# Recognition of an ABM domain-containing protein by a nanobody

The surface covered by the binder was largely helical, mixing aromatic and aliphatic side chains with acidic ones. It belonged to an ABM domain-containing protein from an Actinomycetes bacterium, and the binder was a nanobody of 126 residues. All structures and effects of edits were inferred from computed models, not measured.

Target sequence: MSEPIVFISHHRVKPGKAEELKPLIAEIWSAMKTEKPRTLMNLAYVNEEGTEVAFMHAFADIEAMQLHWQGADERAQQAYEYIEPIRFEIYGAAGEQIVGGMRAEAAGGGATLTLWSEFVGGFLRLAPG

Starting nanobody: QVQLQESGGGLVQAGGSLRLSCAASGGDSIIYRMAWFRQAPGKAREFAAGITWILGRTDYEDSVKGRFTISRDNAKNTMYLQMNSLKPEDTAVYYCAASDSTNPLRLRGLRGDDYWGKGTQVTVSS

Structure prediction before any mutation:
Amino acid sequence: MSEPIVFISHHRVKPGKAEELKPLIAEIWSAMKTEKPRTLMNLAYVNEEGTEVAFMHAFADIEAMQLHWQGADERAQQAYEYIEPIRFEIYGAAGEQIVGGMRAEAAGGGATLTLWSEFVGGFLRLAPG
Amino acid sequence: QVQLQESGGGLVQAGGSLRLSCAASGGDSIIYRMAWFRQAPGKAREFAAGITWILGRTDYEDSVKGRFTISRDNAKNTMYLQMNSLKPEDTAVYYCAASDSTNPLRLRGLRGDDYWGKGTQVTVSS
């Protein structure tokens, strides 16, 4: 089995936008549960101050990760009305296309990218055993 | 070498709509961003709209914002530009451009060593 891939992104919430952002994200994330059956984790959290949002995703492989972003340009356009990128983190071997693309996206948007490429150990558990 | 082929240009009356397509094919290069540039008669080629591959982040030249929508279909390696509420000043040759560079370049900063299509004419009549 391939090592899983985890993608975490952090965004600043634009001034005055937090209350509109939360229900928008909740609606989009709920729809993704059926639309993106190969996305193993799709979570969004707001920090204690309400000024940043974190998005967390997990995939079994690169193909699942790529499928997650099909159709994302319209959703991304809506979300970027409310947020600006700060930091991106890729855990695992996401491949040249995804890493290169994320590096270009981060640099173009004034954000950073951190790669956590060496798997040390762990597991994903879909149901209690 | 990546090859870019535009389509969807033509003649349209002011207030009308057109949808441009750009299909990418060939080559081993990985494309990280794509954009539409346009060149009006007697003017320099200028950025119109751009999109990134992974997140689908978009950027628009101010005069087209709200009227043009850029999108992509990664499965077909195709980018689209939906142009609504067209004006005579939108008359131009529209070029598809793509970059395989990971350098921190803005969507507006595609260069001559990036990949370019041959262009498609859009003419908006009064």

Numbering is sequential along each chain, and residues belong to the nanobody unless marked as the target's. At the outset, the second binding loop, CDR2, placed Ile54 and Leu55 against target Trp69 and Met102, while Thr52 hydrogen-bonded to target Glu105. CDR1 lay against target Glu96, Gln97, Gly100 and Gly101, CDR3 reached target Gly100 and Ala107, and framework Arg72 met target Asp73.

## 1. Trp53→Met, Ile54→Leu and Arg57→Ser

Predicted binding improved greatly after these three CDR2 edits, and all were carried forward. Arg57 had rested on target Tyr80 and Pro85, whereas Ser57 hydrogen-bonded to target Glu105, whose carboxylate is a natural partner for a hydroxyl. Leu54 stayed against target Trp69, Gly101 and Met102 but gave up target Ile98 and a backbone hydrogen bond to target Glu105. Met53 lost the tryptophan's contact with target Gln97.

The nanobody also shifted: Leu55 left target Trp69 and Phe88 for target Ala72, and Arg72 formed a salt bridge with target Asp73. This mutant alone could not apportion the credit.

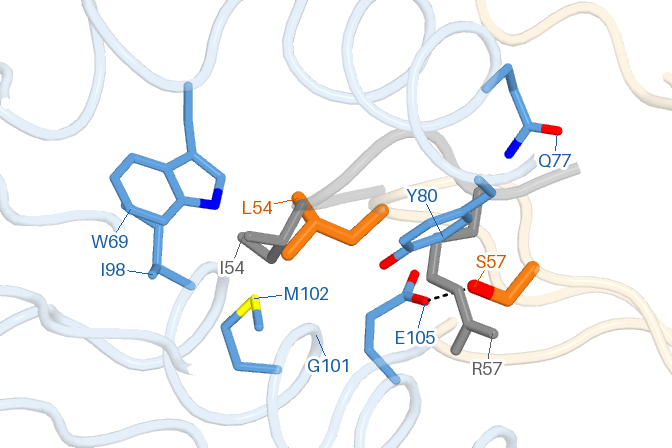
Ile54→Leu and Arg57→Ser near target Trp69, Tyr80, Met102 and Glu105, with old side chains gray, new ones orange and target residues blue. Only one of the repeated predictions is pictured each time, with dashes for its possible hydrogen bonds; the description keeps to bonds found in a majority of the models.

## 2. Leu54→Ile

According to the prediction, the Leu54→Ile mutant bound far worse than the best design so far. Leucine had packed against target Trp69, Gly101 and Met102; with isoleucine, the nanobody could not be placed reliably. Since the two are isomers, shape probably mattered more than hydrophobicity: isoleucine branches one carbon nearer the backbone.

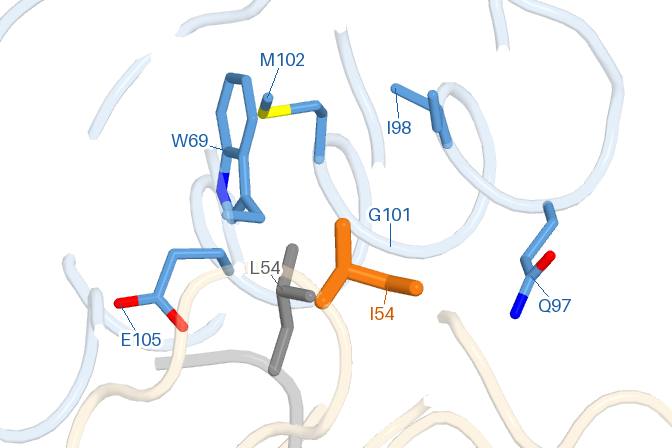
Leu54→Ile beside target Trp69, Ile98, Gly101 and Met102.

## 3. Gly109→Glu

The computed verdict on Gly109→Glu, in CDR3, was that it stabilized binding, and the edit was kept. Neither residue made a lasting contact with the target, so the contacts did not explain the gain. Replacing a flexible glycine may have restrained the loop.

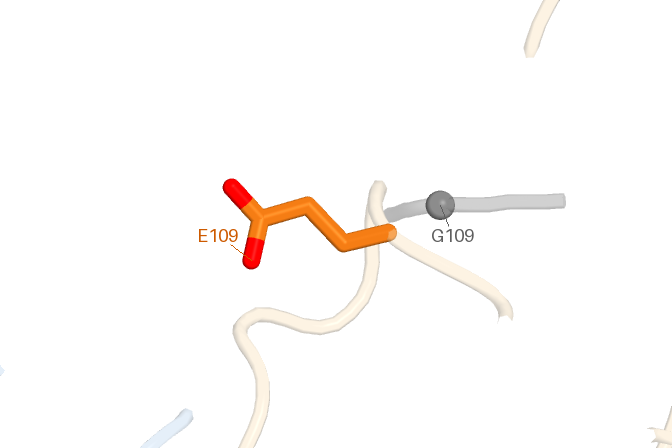
Gly109→Glu, with no target residue near enough to be drawn.

## 4. Gly56→Ile and Ser57→Thr

For this CDR2 mutant, predicted binding deteriorated sharply. The backbone of Gly56 had hydrogen-bonded to target Gln77, whereas Ile56 leaned on target Asp73, and Arg72 no longer packed there. Thr57 preserved the hydrogen bond to target Glu105. Two β-branched residues may have crowded the loop, although their effects were not separated.

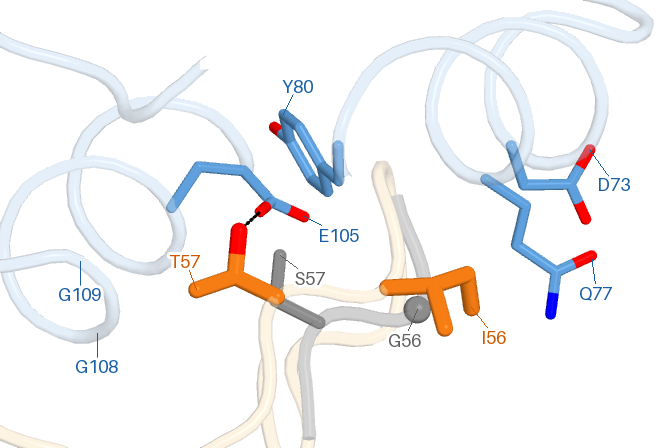
Gly56→Ile and Ser57→Thr near target Asp73, Gln77 and Glu105.

## 5. Arg33→Ala

Modelled binding was reduced after Arg33→Ala in CDR1. The long arginine had reached target Ala104, which alanine did not, and Thr52 lost its contact with the same residue. The cost plausibly came from leaving this patch of helix uncovered with nothing gained in exchange.

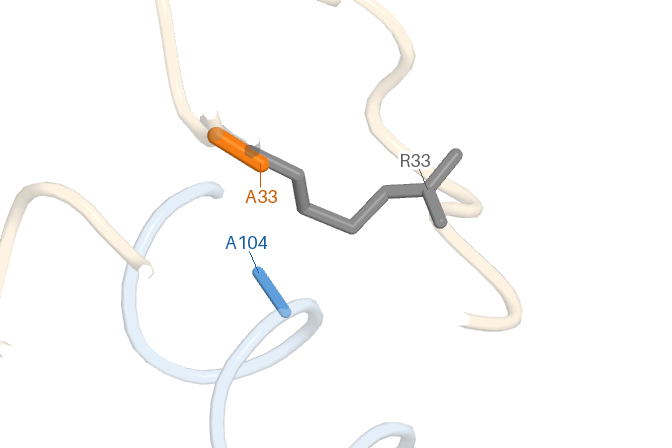
Arg33→Ala beside target Ala104.

## 6. Leu55→Val

The prediction had the Leu55→Val mutant binding worse than the best design so far. In CDR2, leucine had spanned target Ala72, Met102 and Glu105, with backbone hydrogen bonds to target Gln77 and Glu105. Valine retained only the packing on target Glu105 and formed a backbone-to-backbone hydrogen bond with target Asp73, while Thr52 also lost packing. The shorter side chain apparently could not cover the same nonpolar surface.

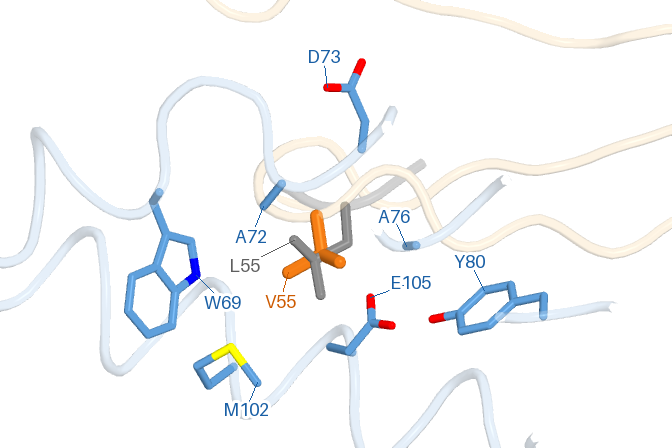
Leu55→Val among target Ala72, Asp73, Met102 and Glu105.

## 7. Thr52→Pro, Thr102→Ser and Leu105→Phe

Together these edits were computed to be strongly destabilizing for binding. No dependable arrangement of the complex emerged. Thr52 had packed against target Ala104 and Glu105 and hydrogen-bonded to the latter, while the two CDR3 residues had only grazed the target. Proline has neither a hydroxyl nor a backbone NH to donate, which made it a reasonable but unproven suspect.

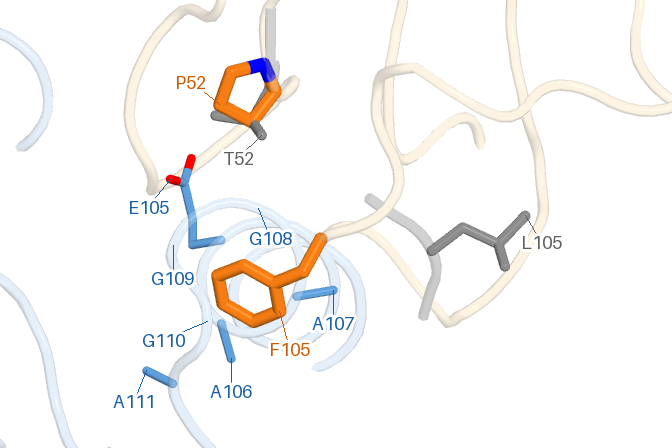
Thr52→Pro and Leu105→Phe near target Glu105, Ala107 and Gly108, with the mutant laid onto the earlier design's pose.

## 8. Ser57→Pro and Pro104→Val

For this mutant, binding was expected to deteriorate greatly. Ser57 had hydrogen-bonded to target Glu105, and Pro104 in CDR3 had brushed target Arg103 and Ala107; afterwards the nanobody's position was uncertain. Besides removing a hydroxyl, the edits added a proline to one loop and took one from another, possibly reshaping both.

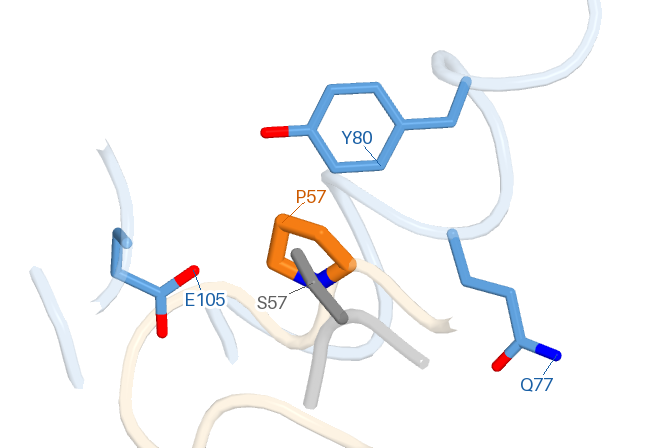
Ser57→Pro near target Gln77, Tyr80 and Glu105.

## 9. Thr52→Ser, Leu55→Phe and Gly56→Ser

Predicted binding fell steeply after these three CDR2 edits. The original residues had between them engaged target Ala72, Gln77, Met102, Ala104 and Glu105, but the mutant found no convincing placement. Keeping a hydroxyl at position 52 and a hydrophobe at 55 did not suffice in this combination, perhaps because the loop depended on a close fit.

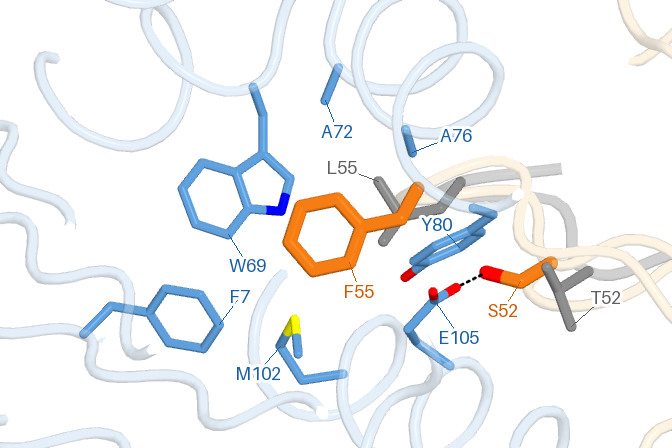
Thr52→Ser and Leu55→Phe near target Trp69, Ala72, Met102 and Glu105.

## 10. Arg111→Gly and Asp113→Tyr

According to the prediction, this mutant bound about as well as the best design so far, and it was not adopted. Neither CDR3 position was in steady contact with the target before or after, consistent with the lack of a net effect.

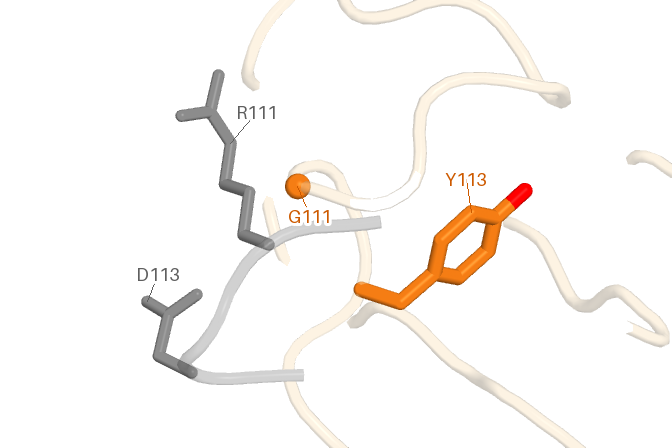
Arg111→Gly and Asp113→Tyr, with no target residue close enough to be shown.

## 11. Arg33→Ala and Asp113→Tyr

The computed verdict on this pair was that it stabilized binding, and both edits were carried forward. Ala33 again gave up target Ala104, but now Pro104 settled against target Arg103, Ala104 and Ala107. Since Arg33→Ala alone had been unfavorable in the same parent, Asp113→Tyr made the difference in that setting. Tyr113 had no steady target contact, so it may have acted by repositioning CDR3.

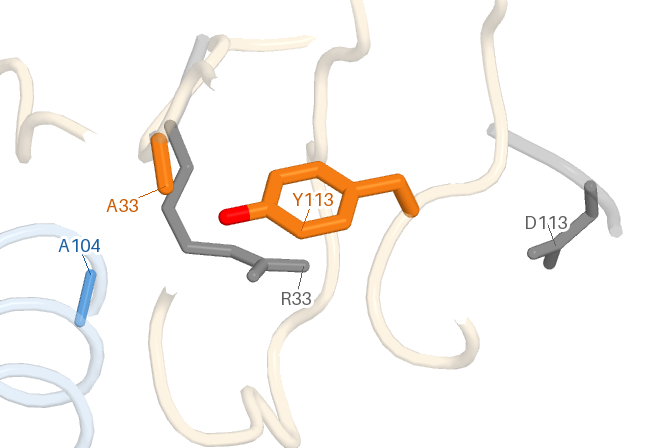
Arg33→Ala and Asp113→Tyr, shown with target Ala104.

## 12. Tyr32→His, Ser57→Ala and Arg106→Leu

For this mutant, altered in all three loops, modelled binding worsened greatly. His32 still covered target Gly100 and Gly101, but hydrogen-bonded to the backbone of target Gly101 instead of target Glu96. Ala57 lost the hydrogen bond to target Glu105, and position 106 remained peripheral. Although Thr102 gained a backbone hydrogen bond to target Arg103, Pro104 lost its packing. Any of these losses could have contributed.

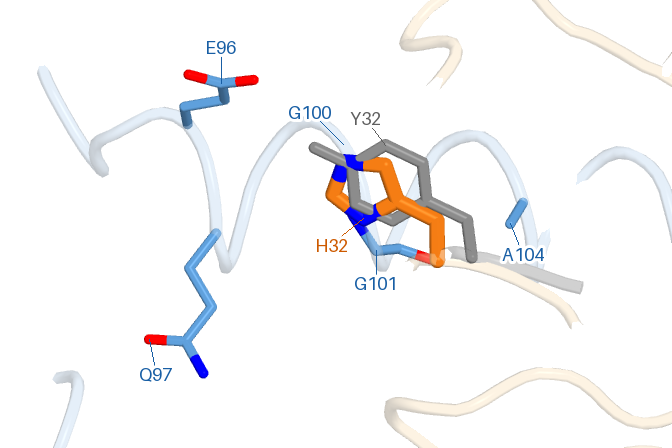
Tyr32→His beside target Glu96, Gly100 and Gly101.

## 13. Thr52→Gly, Leu54→Ile and Thr102→Ser

Computed binding was greatly reduced after these edits. The complex had no well-defined geometry. Glycine removed the side chain that had met target Ala104 and Glu105, while Thr102 had only skimmed target Arg103. Leu54→Ile, facing target Trp69 and Met102, had already been very unfavorable alone and might have sufficed here.

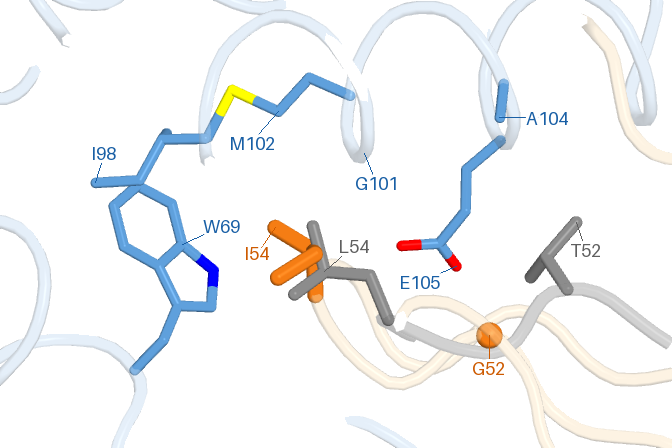
Thr52→Gly and Leu54→Ile near target Trp69, Met102, Ala104 and Glu105.

## 14. Leu55→Val and Pro104→Asn

This mutant was predicted to bind far worse than the best design so far. Val55 again exchanged packing on target Ala72 and Met102 for a backbone hydrogen bond with target Asp73. Polar Asn104 kept none of the proline's contacts with target Arg103, Ala104 and Ala107. New packing by Leu54 and Thr102 apparently did not compensate.

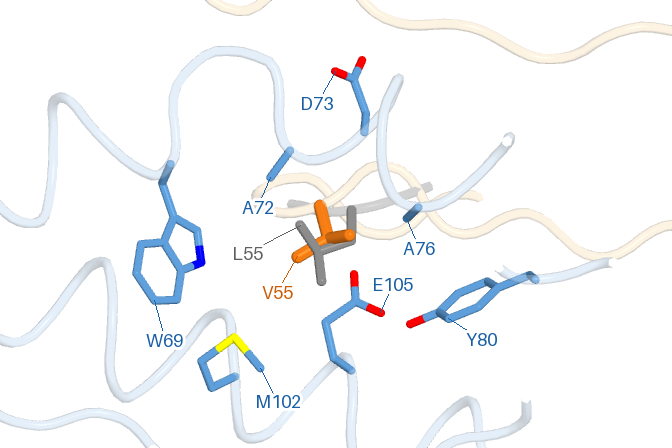
Leu55→Val near target Ala72, Asp73, Met102 and Glu105.

## 15. Ile30→Ser, Ser57→Arg and Ser99→Ala

These edits were modelled as strongly destabilizing for binding. In CDR1, Ser30 lost the isoleucine's contacts with target Glu96 and Gln97. Arg57 returned to target Tyr80 and Pro85 and, despite its positive charge, did not replace serine as a partner for target Glu105. Position 99 in CDR3 stayed out of steady contact, while Pro104 lost its packing. No single edit could be blamed.

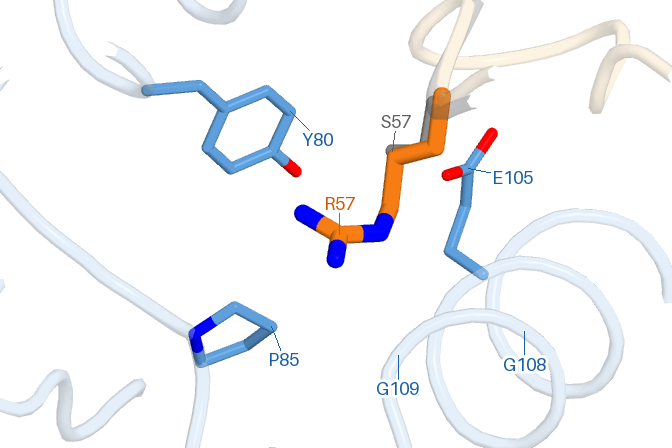
Ser57→Arg near target Tyr80, Pro85 and Glu105.

## 16. Ser57→Ala, Thr102→Ile and Leu105→Val

For this mutant, expected binding declined sharply. The nanobody could not be located on the target with confidence. Thr102 and Leu105 had made only glancing contact with target Arg103 and Ala107, respectively. Loss of the hydroxyl serving target Glu105 was thus the simplest explanation, though effects on CDR3 shape remained possible.

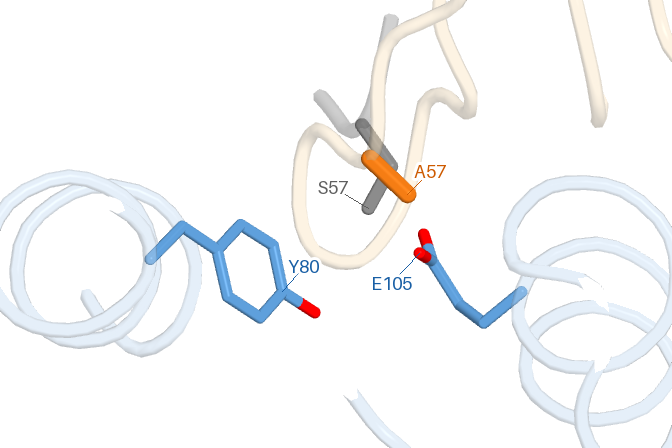
Ser57→Ala beside target Tyr80 and Glu105.

## 17. Leu54→Ile

Predicted binding dropped greatly after Leu54→Ile, now made in a design carrying Ala33, Glu109 and Tyr113. Packing against target Trp69, Gly101 and Met102 again gave way to an unresolved complex. The gains in other loops had evidently not relaxed the preference for leucine.

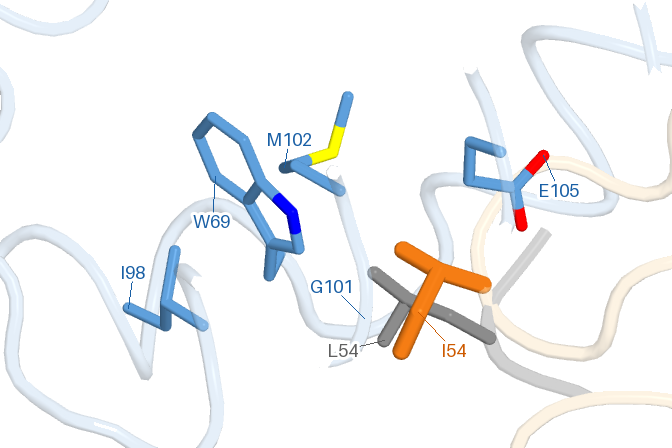
Leu54→Ile near target Trp69, Gly101 and Met102.

## 18. Pro104→Glu

According to the prediction, the Pro104→Glu mutant bound worse than the best design so far. Glutamate lost the proline's contacts with target Arg103, Ala104 and Ala107, forming no salt bridge with the arginine, although Leu105 came to rest on target Ala104. A compact, rigid, nonpolar ring probably suited these alanines better than a flexible charged chain.

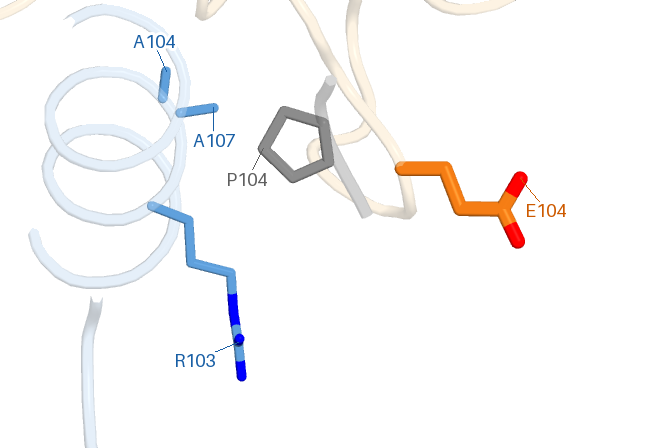
Pro104→Glu beside target Arg103, Ala104 and Ala107.

## What the target wanted from a binder

The best design overall was mutant 11, predicted to bind far better than the starting nanobody, with a confidently modelled interface. It carried Arg33→Ala, Trp53→Met, Ile54→Leu, Arg57→Ser, Gly109→Glu and Asp113→Tyr.

Final sequence: QVQLQESGGGLVQAGGSLRLSCAASGGDSIIYAMAWFRQAPGKAREFAAGITMLLGSTDYEDSVKGRFTISRDNAKNTMYLQMNSLKPEDTAVYYCAASDSTNPLRLRELRGYDYWGKGTQVTVSS

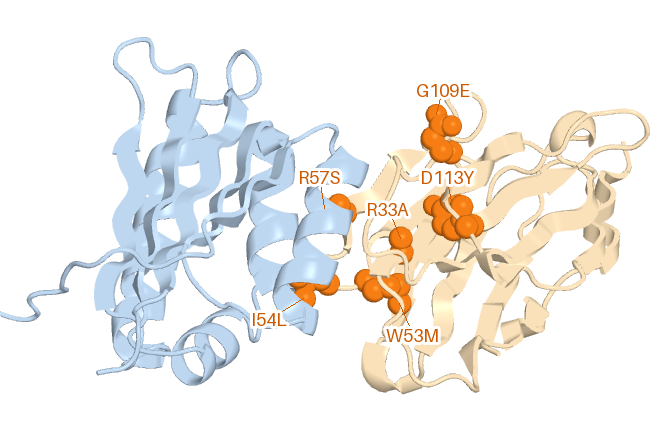
The whole final complex, with the target pale blue, the nanobody pale orange and side chains that differ from the start as orange spheres.

The predictions favored a CDR2 that combined closely fitting hydrophobes with small hydrogen-bond donors. Leu54 covered target Trp69, Gly101 and Met102, Leu55 reached target Ala72 and Met102, and Thr52 and Ser57 bonded to target Glu105. Single edits supported both leucines, whereas the case for the hydroxyl residues rested on combined edits.

Around this core, the predictions favored proline at 104, against target Arg103, Ala104 and Ala107. Ile30 and Tyr32 along the same helix, and the Arg72 salt bridge to target Asp73, completed the interface, though none was tested alone. Residues outside the contact surface mattered too: glutamate was favored at 109, and alanine at 33 only alongside Tyr113.

The predictions argued against the β-branched isoleucine at 54 and valine at 55, and against glutamate at 104. With less certainty about individual edits, they also argued against replacing Thr52, Gly56 or Ser57, even with close chemical relatives.